A binder for the Hpt domain-containing protein from Comamonadaceae faces a surface of mixed chemistry. The site is built from helices and sets oily phenylalanine and leucine side chains among glutamines, threonines and arginines. The problem is to cover the oily parts without leaving the polar groups buried and unpartnered. All the structures and binding effects described here came from computer prediction, and none from an experiment.

The target sequence: MSTPQEQFRQFLESQRADYRHALPARLQQLQALWTAIDAGAAAPPLGELERLAHTLAGTAGTFGLREVGQAARALEALLAQAGEGGGPLTPGQRAEISRAVAALQDSPRD

The starting design, an 80-residue minibinder: SSKREKELWSLLLELLKLLAEDPDKGAEAMRKLADFADKYEDGEITEEESIEVLEDIKEIVEGNEKMVEVVKRIIKVLRQ

Predicted complex (target, then binder):
């Protein structure tokens, strides 16, 4: 019979495992959005990609994936800056965002 | 006391389960709750500091009456 304290720890660990299991699909969605934006799609706008990055940045550390969270935060910052410009992405902005997306995709997930 | 500690951890578990019903929205409160649990287990947090953490969590979950009630019960136990 486990104590409430042991149950707390077991439940928290199960939530971390669930997050890790769902992460590849989230990262694939993020990659697909960037690929479409980079190819010239007008919708969804950078805002949807920024929202996905924001959610990852705000959640990954809680679920034990600090590097994912840090990479997502870096991507979020670049997207926020690009959105403030109001015009088409510059070649420099596209290169920076592409590198940040790749870094997020390559982040340790263990 | 063992009874107080069991009540505390039962309430902490109840809050954690509620937060996990929407993990994307509950993650900040869950992180603070997990950090609190670590410090409490290690004896590295005062009663006043503990209450400050739980008040922060209460603010984060302010729109959810069930969660707020559980946090208030936790604070009450901490002050015993």
């Amino acid at each position: 019979m486990s104590t409430p304290q042991e149950q707390f720890r077991q439940f928290l660990e199960s939530q971390r495992a669930d997050y890790r299991h769902a992460l590849p699909a989230r990262l694939q969605q993020l990659q697909a959005l960037w690929t479409a934006i980079d190819a010239g799609a007008a919708a969804p706008p950078l805002g949807e990609l920024e929202r996905l990055a924001h959610t990852l940045a705000g959640t990954a550390g809680t679920f034990g994936l600090r590097e994912v969270g840090q990479a997502a935060r870096a991507l979020e910052a670049l997207l926020a800056q690009a959105g403030e410009g109001g015009g088409p992405l510059t070649p420099g902005q596209r290169a920076e965002i592409s590198r940040a997306v790749a870094a997020l995709q390559d982040s340790p997930r263990d | 006391s063992s009874k107080r500690e069991k009540e505390l951890w039962s309430l902490l578990l109840e809050l954690l389960k509620l937060l996990a019903e929407d993990p994307d929205k509950g993650a900040e409160a869950m992180r603070k709750l997990a950090d609190f649990a670590d410090k409490y287990e290690d004896g590295e947090i005062t009663e006043e500091e503990s209450i400050e953490v739980l008040e922060d969590i209460k603010e984060i979950v302010e729109g959810n009456e069930k969660m707020v009630e559980v946090v208030k019960r936790i604070i009450k136990v901490l002050r015993q």

The binder met the site with its first two helices. Mutations always refer to the binder, and target residues are identified as such.

## Variant 1: W9I/L16I/M30L

In the starting design, W9 lay against target P4, Q5 and F8, L16 against target F8, F11 and L12, and M30 against target L12, T62 and F63. Changing all three sharply reduced predicted binding, and the model could no longer place the binder reliably. The replacements were all hydrophobic, which suggests that size and shape mattered too.

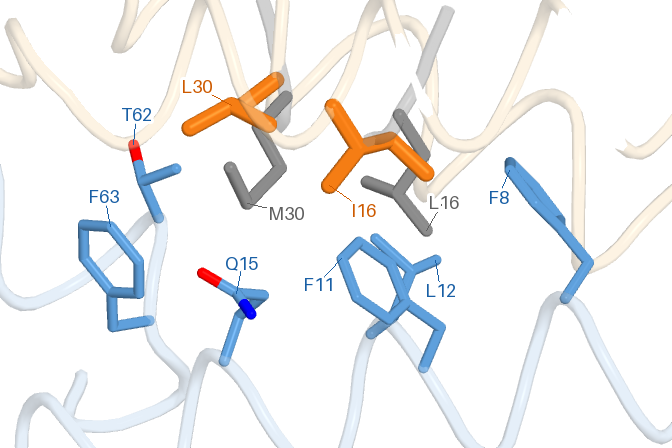
L16I and M30L near target F8, F11, L12 and F63, with old side chains in gray, new ones in orange and target residues in blue. Only one of the repeated predictions is pictured each time, with dashes for its possible hydrogen bonds; a bond that most other predictions lack is treated as absent in the text.

## Variant 2: L13Y/L16K

Both leucines touched target F8 and F11. The pair of mutations was predicted to destabilize the complex severely, and no dependable pose emerged. Lysine would probably have buried a charge among aromatic rings, although the bulkier tyrosine may also have interfered.

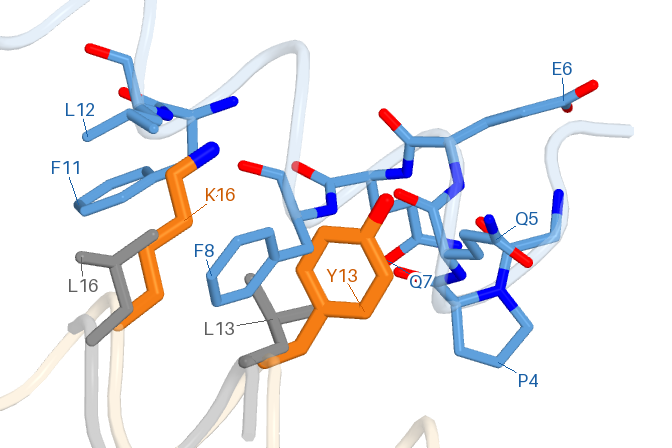
L13Y and L16K near target F8, F11 and L12, with the variant laid onto the earlier design's pose.

## Variant 3: M30W/L33Y

Here aromatic rings replaced M30, beside target L12, T62 and F63, and L33, beside target F8. Predicted binding was reduced. Y33 kept its contact, but W30 missed target L12, and binder A27 lost its backbone hydrogen bond to target T62. The larger rings may have nudged helix 2 out of place.

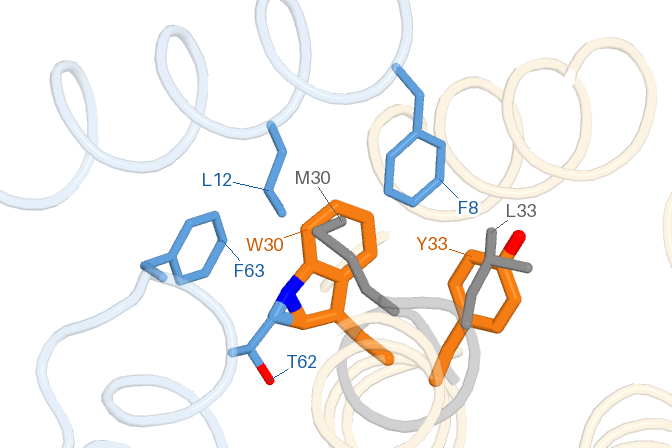
M30W and L33Y with target F8, L12, T62 and F63.

## Variant 4: L12I/R31S

Binder L12 rested on target F8, and R31 on target T62. This variant was predicted to destabilize the complex. Both new residues kept those partners, so the contacts offered no clear explanation.

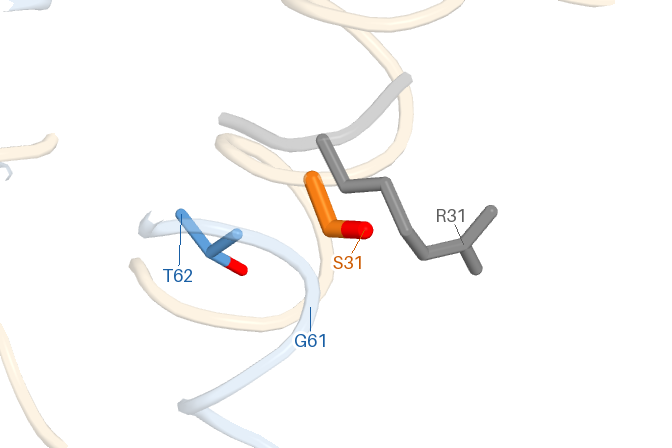
R31S beside target G61 and T62.

## Variant 5: W9T/K17P/T46S

W9 covered target P4, Q5 and F8, K17 leaned on target F11, and T46 sat in a loop with no regular target contact. Predicted binding was greatly reduced, and the binder's position became uncertain. Threonine offers far less surface than tryptophan, and proline disrupts helices, so either could have been responsible.

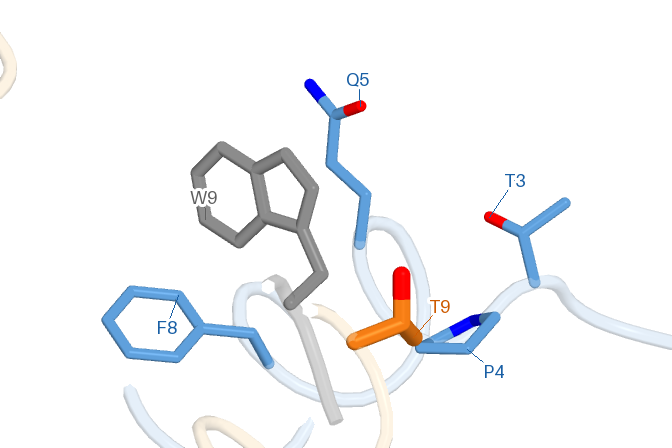
W9T near target P4, Q5 and F8, with the variant superimposed on the earlier design's pose.

## Variant 6: D24F/R31M

D24 formed a salt bridge with target R26 and touched target T55, while R31 met target T62. With both made hydrophobic, predicted binding was reduced. F24 only grazed target T55 and T59, and M31 only grazed target T62. The variant had apparently traded a charge pair for very little packing.

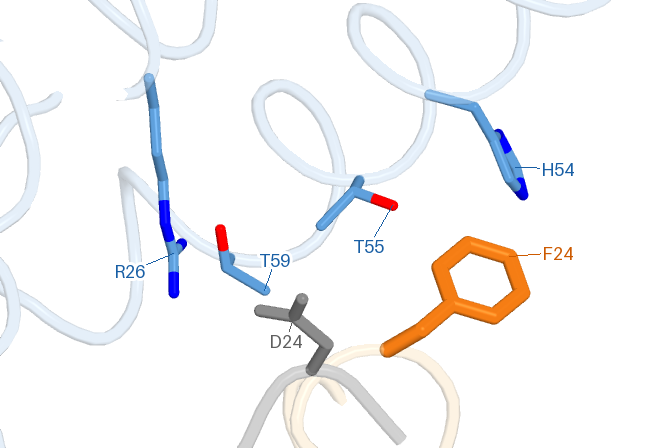
D24F among target R26, H54, T55 and T59.

## Variant 7: W9N/A37D

W9 and A37 both contacted target F8, from different helices. The model predicted strong destabilization and settled on no trustworthy pose. Asparagine and aspartate are costly to strip of water, and a phenyl ring would probably have offered little in return.

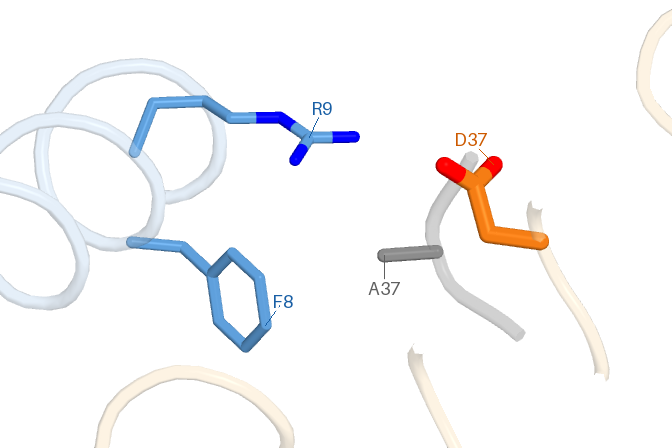
A37D near target F8 and R9, with the variant overlaid on the earlier design's pose.

## Variant 8: P23I/M67A

P23, on helix 2, just brushed target Q15 and F63, and M67, on helix 4, had no lasting target contact. Predicted binding was improved, making this the best design so far and the parent of what followed. I23 nestled against target Y19 and F63, while binder M30 exchanged target T62 for Q15. Covering those two rings was the likely benefit, though an indirect effect of M67A could not be excluded.

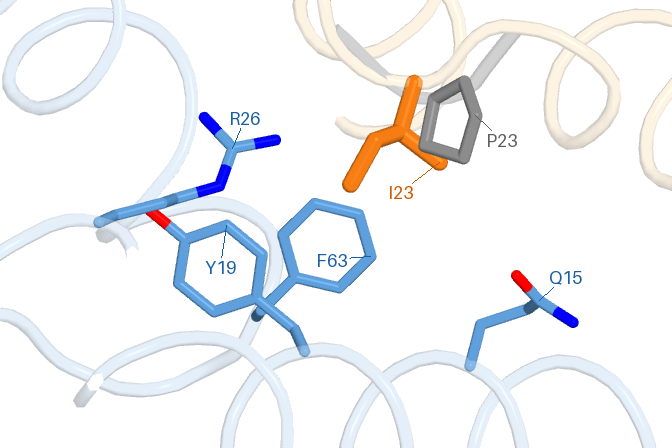
P23I with target Q15, Y19, R26 and F63.

## Variant 9: L16G/I23T/R31H

L16 contacted target F8, F11 and L12, I23 contacted target Y19 and F63, and R31 met target T62. The combination greatly reduced predicted binding. G16 scarcely reached target F11, T23 held no consistent contact, and the salt bridge from binder D24 to target R26 disappeared. H31 hydrogen-bonded to target T62, but that apparently could not repay the lost hydrophobic packing.

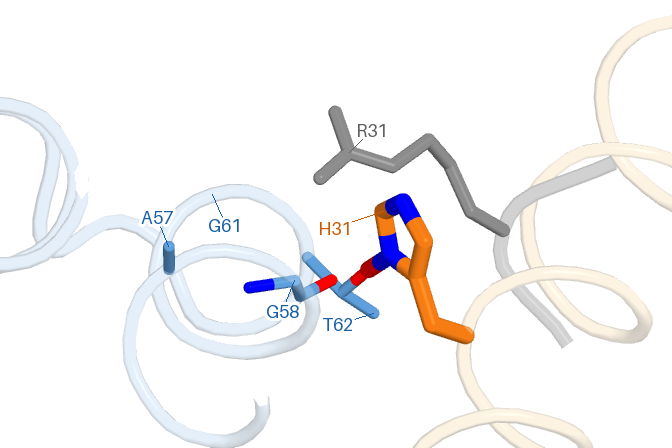
R31H near target A57, G58, G61 and T62.

## Variant 10: L16F/R31K/A37L

This variant enlarged L16 and A37, both touching target F8, and put lysine in place of R31, which lay on target T62. It was predicted to destabilize the complex substantially. F16 and L37 retained their partners, but binder L12 lost target F8, K31 made only glancing contacts, and the hydrogen bond from binder A27 vanished. Crowding around target F8 was a plausible cause.

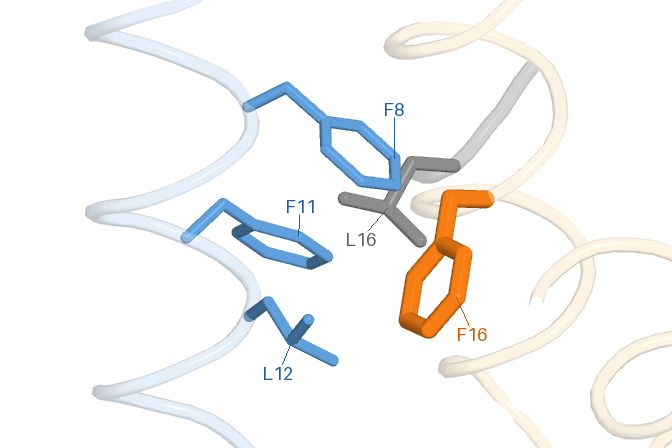
L16F against target F8, F11 and L12.

## Variant 11: I23N/R31L

I23 sat against target Y19 and F63, and R31 against target T62. Predicted binding was much reduced. L31 still touched its threonine, whereas N23, like threonine before it, found no steady partner. This suggested that the aromatic patch needed a nonpolar side chain.

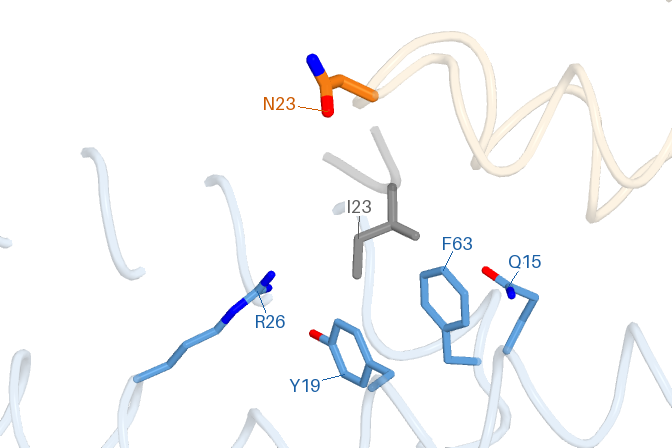
I23N near target Q15, Y19, R26 and F63.

## Variant 12: W9I/D24Y

These mutations lay at opposite ends of the interface, where W9 covered target P4, Q5 and F8, and D24 paired with target R26. Strong destabilization was predicted, with no reliable placement of the binder. Losing the broad ring and the salt bridge together may have loosened both ends.

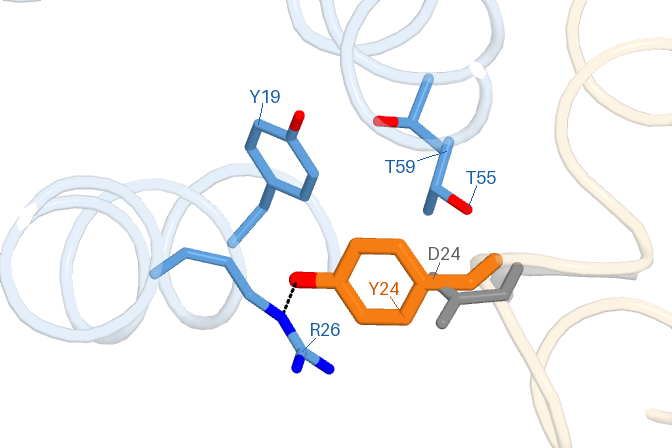
D24Y near target Y19, R26, T55 and T59.

## Variant 13: K6D/G26N/E28K

K6 only skimmed target P4, and neither G26 nor E28 touched the target consistently. The trio was predicted to stabilize the complex and was carried forward as the best design so far. D6 settled against target P4, K28 lightly touched target T62, and N26 made no steady contact. Binder L13 also engaged target F8, while M30 lost target Q15. Replacing a helical glycine may have steadied helix 2, but these small shifts singled out no mutation.

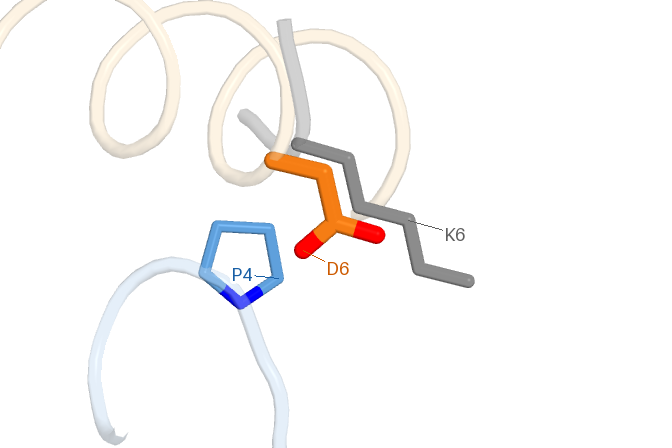
K6D next to target P4.

## Variant 14: W9I/L16I/K17A

All three positions lay on helix 1, with W9 and L16 sharing target F8, and L16 and K17 sharing target F11. Predicted binding was heavily reduced, and the pose was unresolved. Every variant that replaced W9 had ended this way, pointing to the tryptophan as an anchor, although it was never mutated alone.

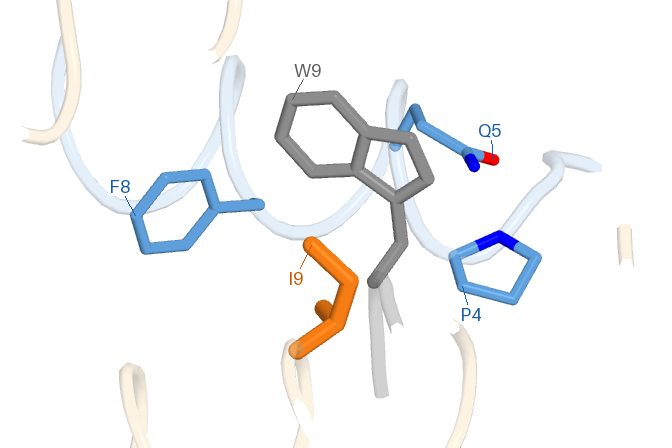
W9I with target P4, Q5 and F8.

## Variant 15: L16I/K17L/I23F

L16 and K17 both touched target F11, and I23 lay on target Y19 and F63. The changes were predicted to destabilize the complex markedly. I16 and L17 kept their partners, and F23 even added target T59 and T62. Along helix 1, however, binder D6, L13 and A20 each lost a contact. The larger ring or the reshaped helix 1 surface may have shifted the fit.

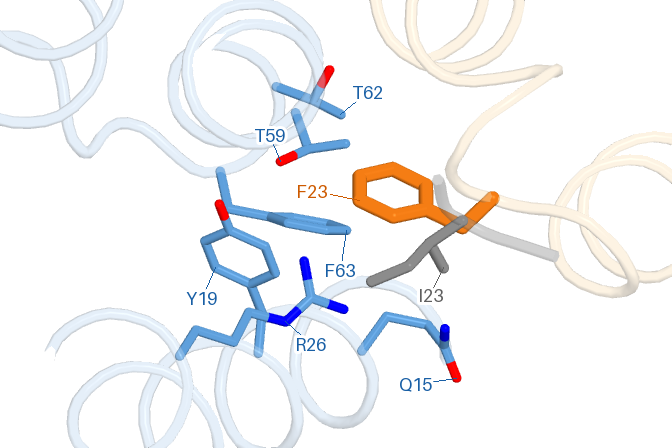
F23, from I23F, among target Y19, T59, T62 and F63.

## Variant 16: L16I/A34G

L16 contacted target F8, F11 and L12, while A34 made faint contact with target L12 and R16. Predicted binding was reduced. I16 touched the same three residues, and G34 had no steady partner. Glycine may have cost packing and helix stability, and isoleucine, which branches closer to the backbone, may have fitted less well.

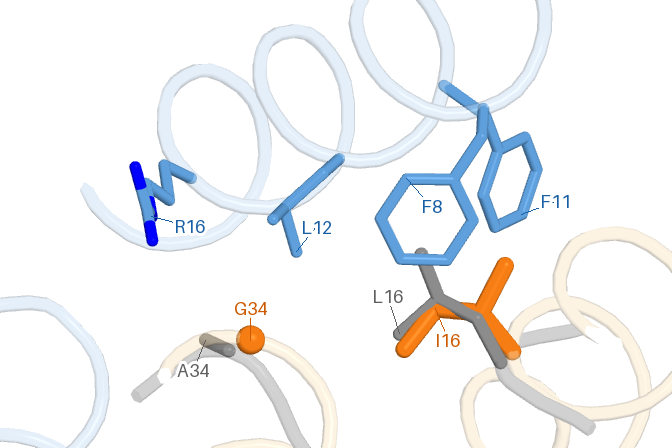
L16I and A34G with target F8, F11, L12 and R16.

## Variant 17: I23L/L33I

Here isomers were swapped at I23, which touched target Y19 and F63, and at L33, which touched target F8. The exchange was predicted to destabilize the complex. I33 held its contact, but L23 reached only target F63. Isoleucine's shape probably suited the task of spanning both rings.

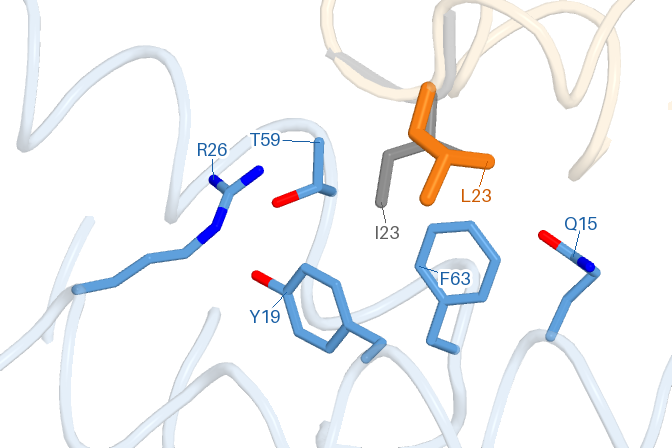
I23L near target Y19, T59 and F63.

## Variant 18: A34I/L54M

A34 hardly reached target L12 and R16, and L54, on helix 3, had no regular target contact. These mutations improved predicted binding and gave a new best design so far. I34 now rested against target L12, whereas M54 still made no steady contact. The larger side chain probably filled space that alanine had left open, though L54M may have contributed from within the binder.

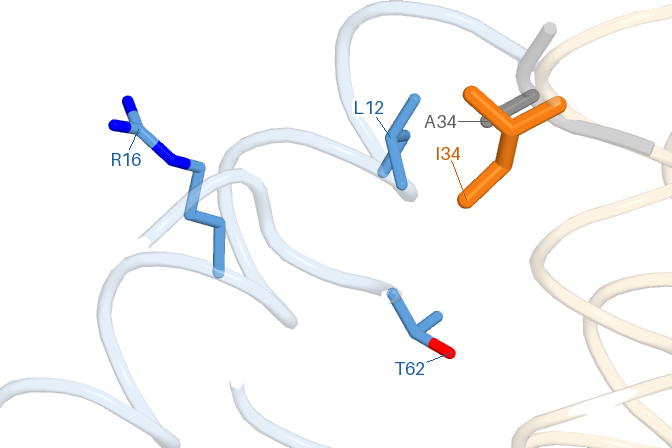
A34I with target L12, R16 and T62.

## Variant 19: D6L/L12I

D6 touched target P4, and binder L12 touched target F8. Predicted binding was essentially unchanged, and the mutations were not kept. Both partners were retained, and binder S10 gained target P4, while binder L13 lost target F11 and L33 lost target F8. Aspartate therefore seemed dispensable at position 6, unless the two mutations offset each other.

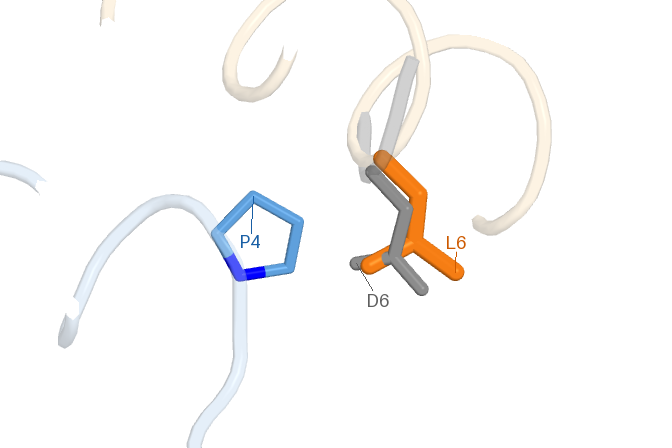
D6L beside target P4.

## The resulting design

The best design overall was variant 18, carrying K6D/P23I/G26N/E28K/A34I/L54M/M67A. Its predicted binding was greatly improved over the start, and its interface was modelled with confidence.

Its sequence: SSKREDELWSLLLELLKLLAEDIDKNAKAMRKLIDFADKYEDGEITEEESIEVMEDIKEIVEGNEKAVEVVKRIIKVLRQ

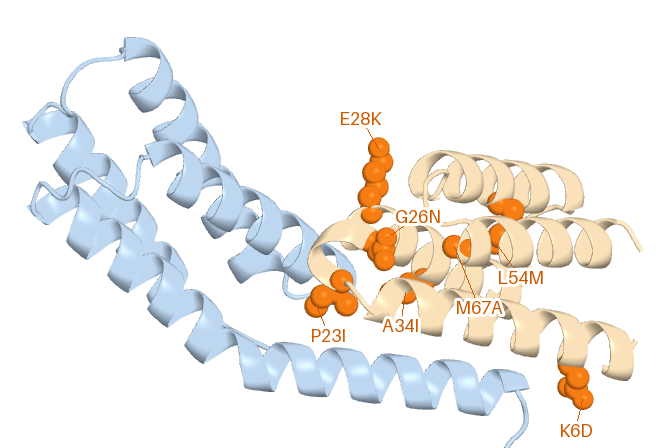
The final complex, with the target in pale blue, the binder in pale orange and side chains that differ from the start as orange spheres.

## What this target wants

The predictions favored a closely fitted hydrophobic cover for target F8, F11 and L12. On the binder, that meant the broad ring of W9 and the leucine at 16, supported by L12, L13, K17, A20, L33 and a small A37. Isoleucine was favored at 34, against target L12, and at 23, against target Y19 and F63, with M30 also meeting target F63.

Polar contacts bordered this core. Binder D24 paired with target R26, and D38 and E41 with target R9, although those two acids were never varied. The backbone of binder A27 hydrogen-bonded to target T62, and R31 lay over target G61 and T62. No variant replacing R31 gained, but its own contribution remained unclear.

The predictions argued against replacing W9 or L16, putting polar groups at 23 or beside target F8, and giving up the acid at 24. Extra bulk accompanied a gain at the loosely packed positions 23 and 34, but losses at 16, 30, 33 and 37, which were already in contact. Since every variant combined mutations, these preferences remain inferences, with the most consistent support for a large ring at 9, leucine at 16 and isoleucine at 23.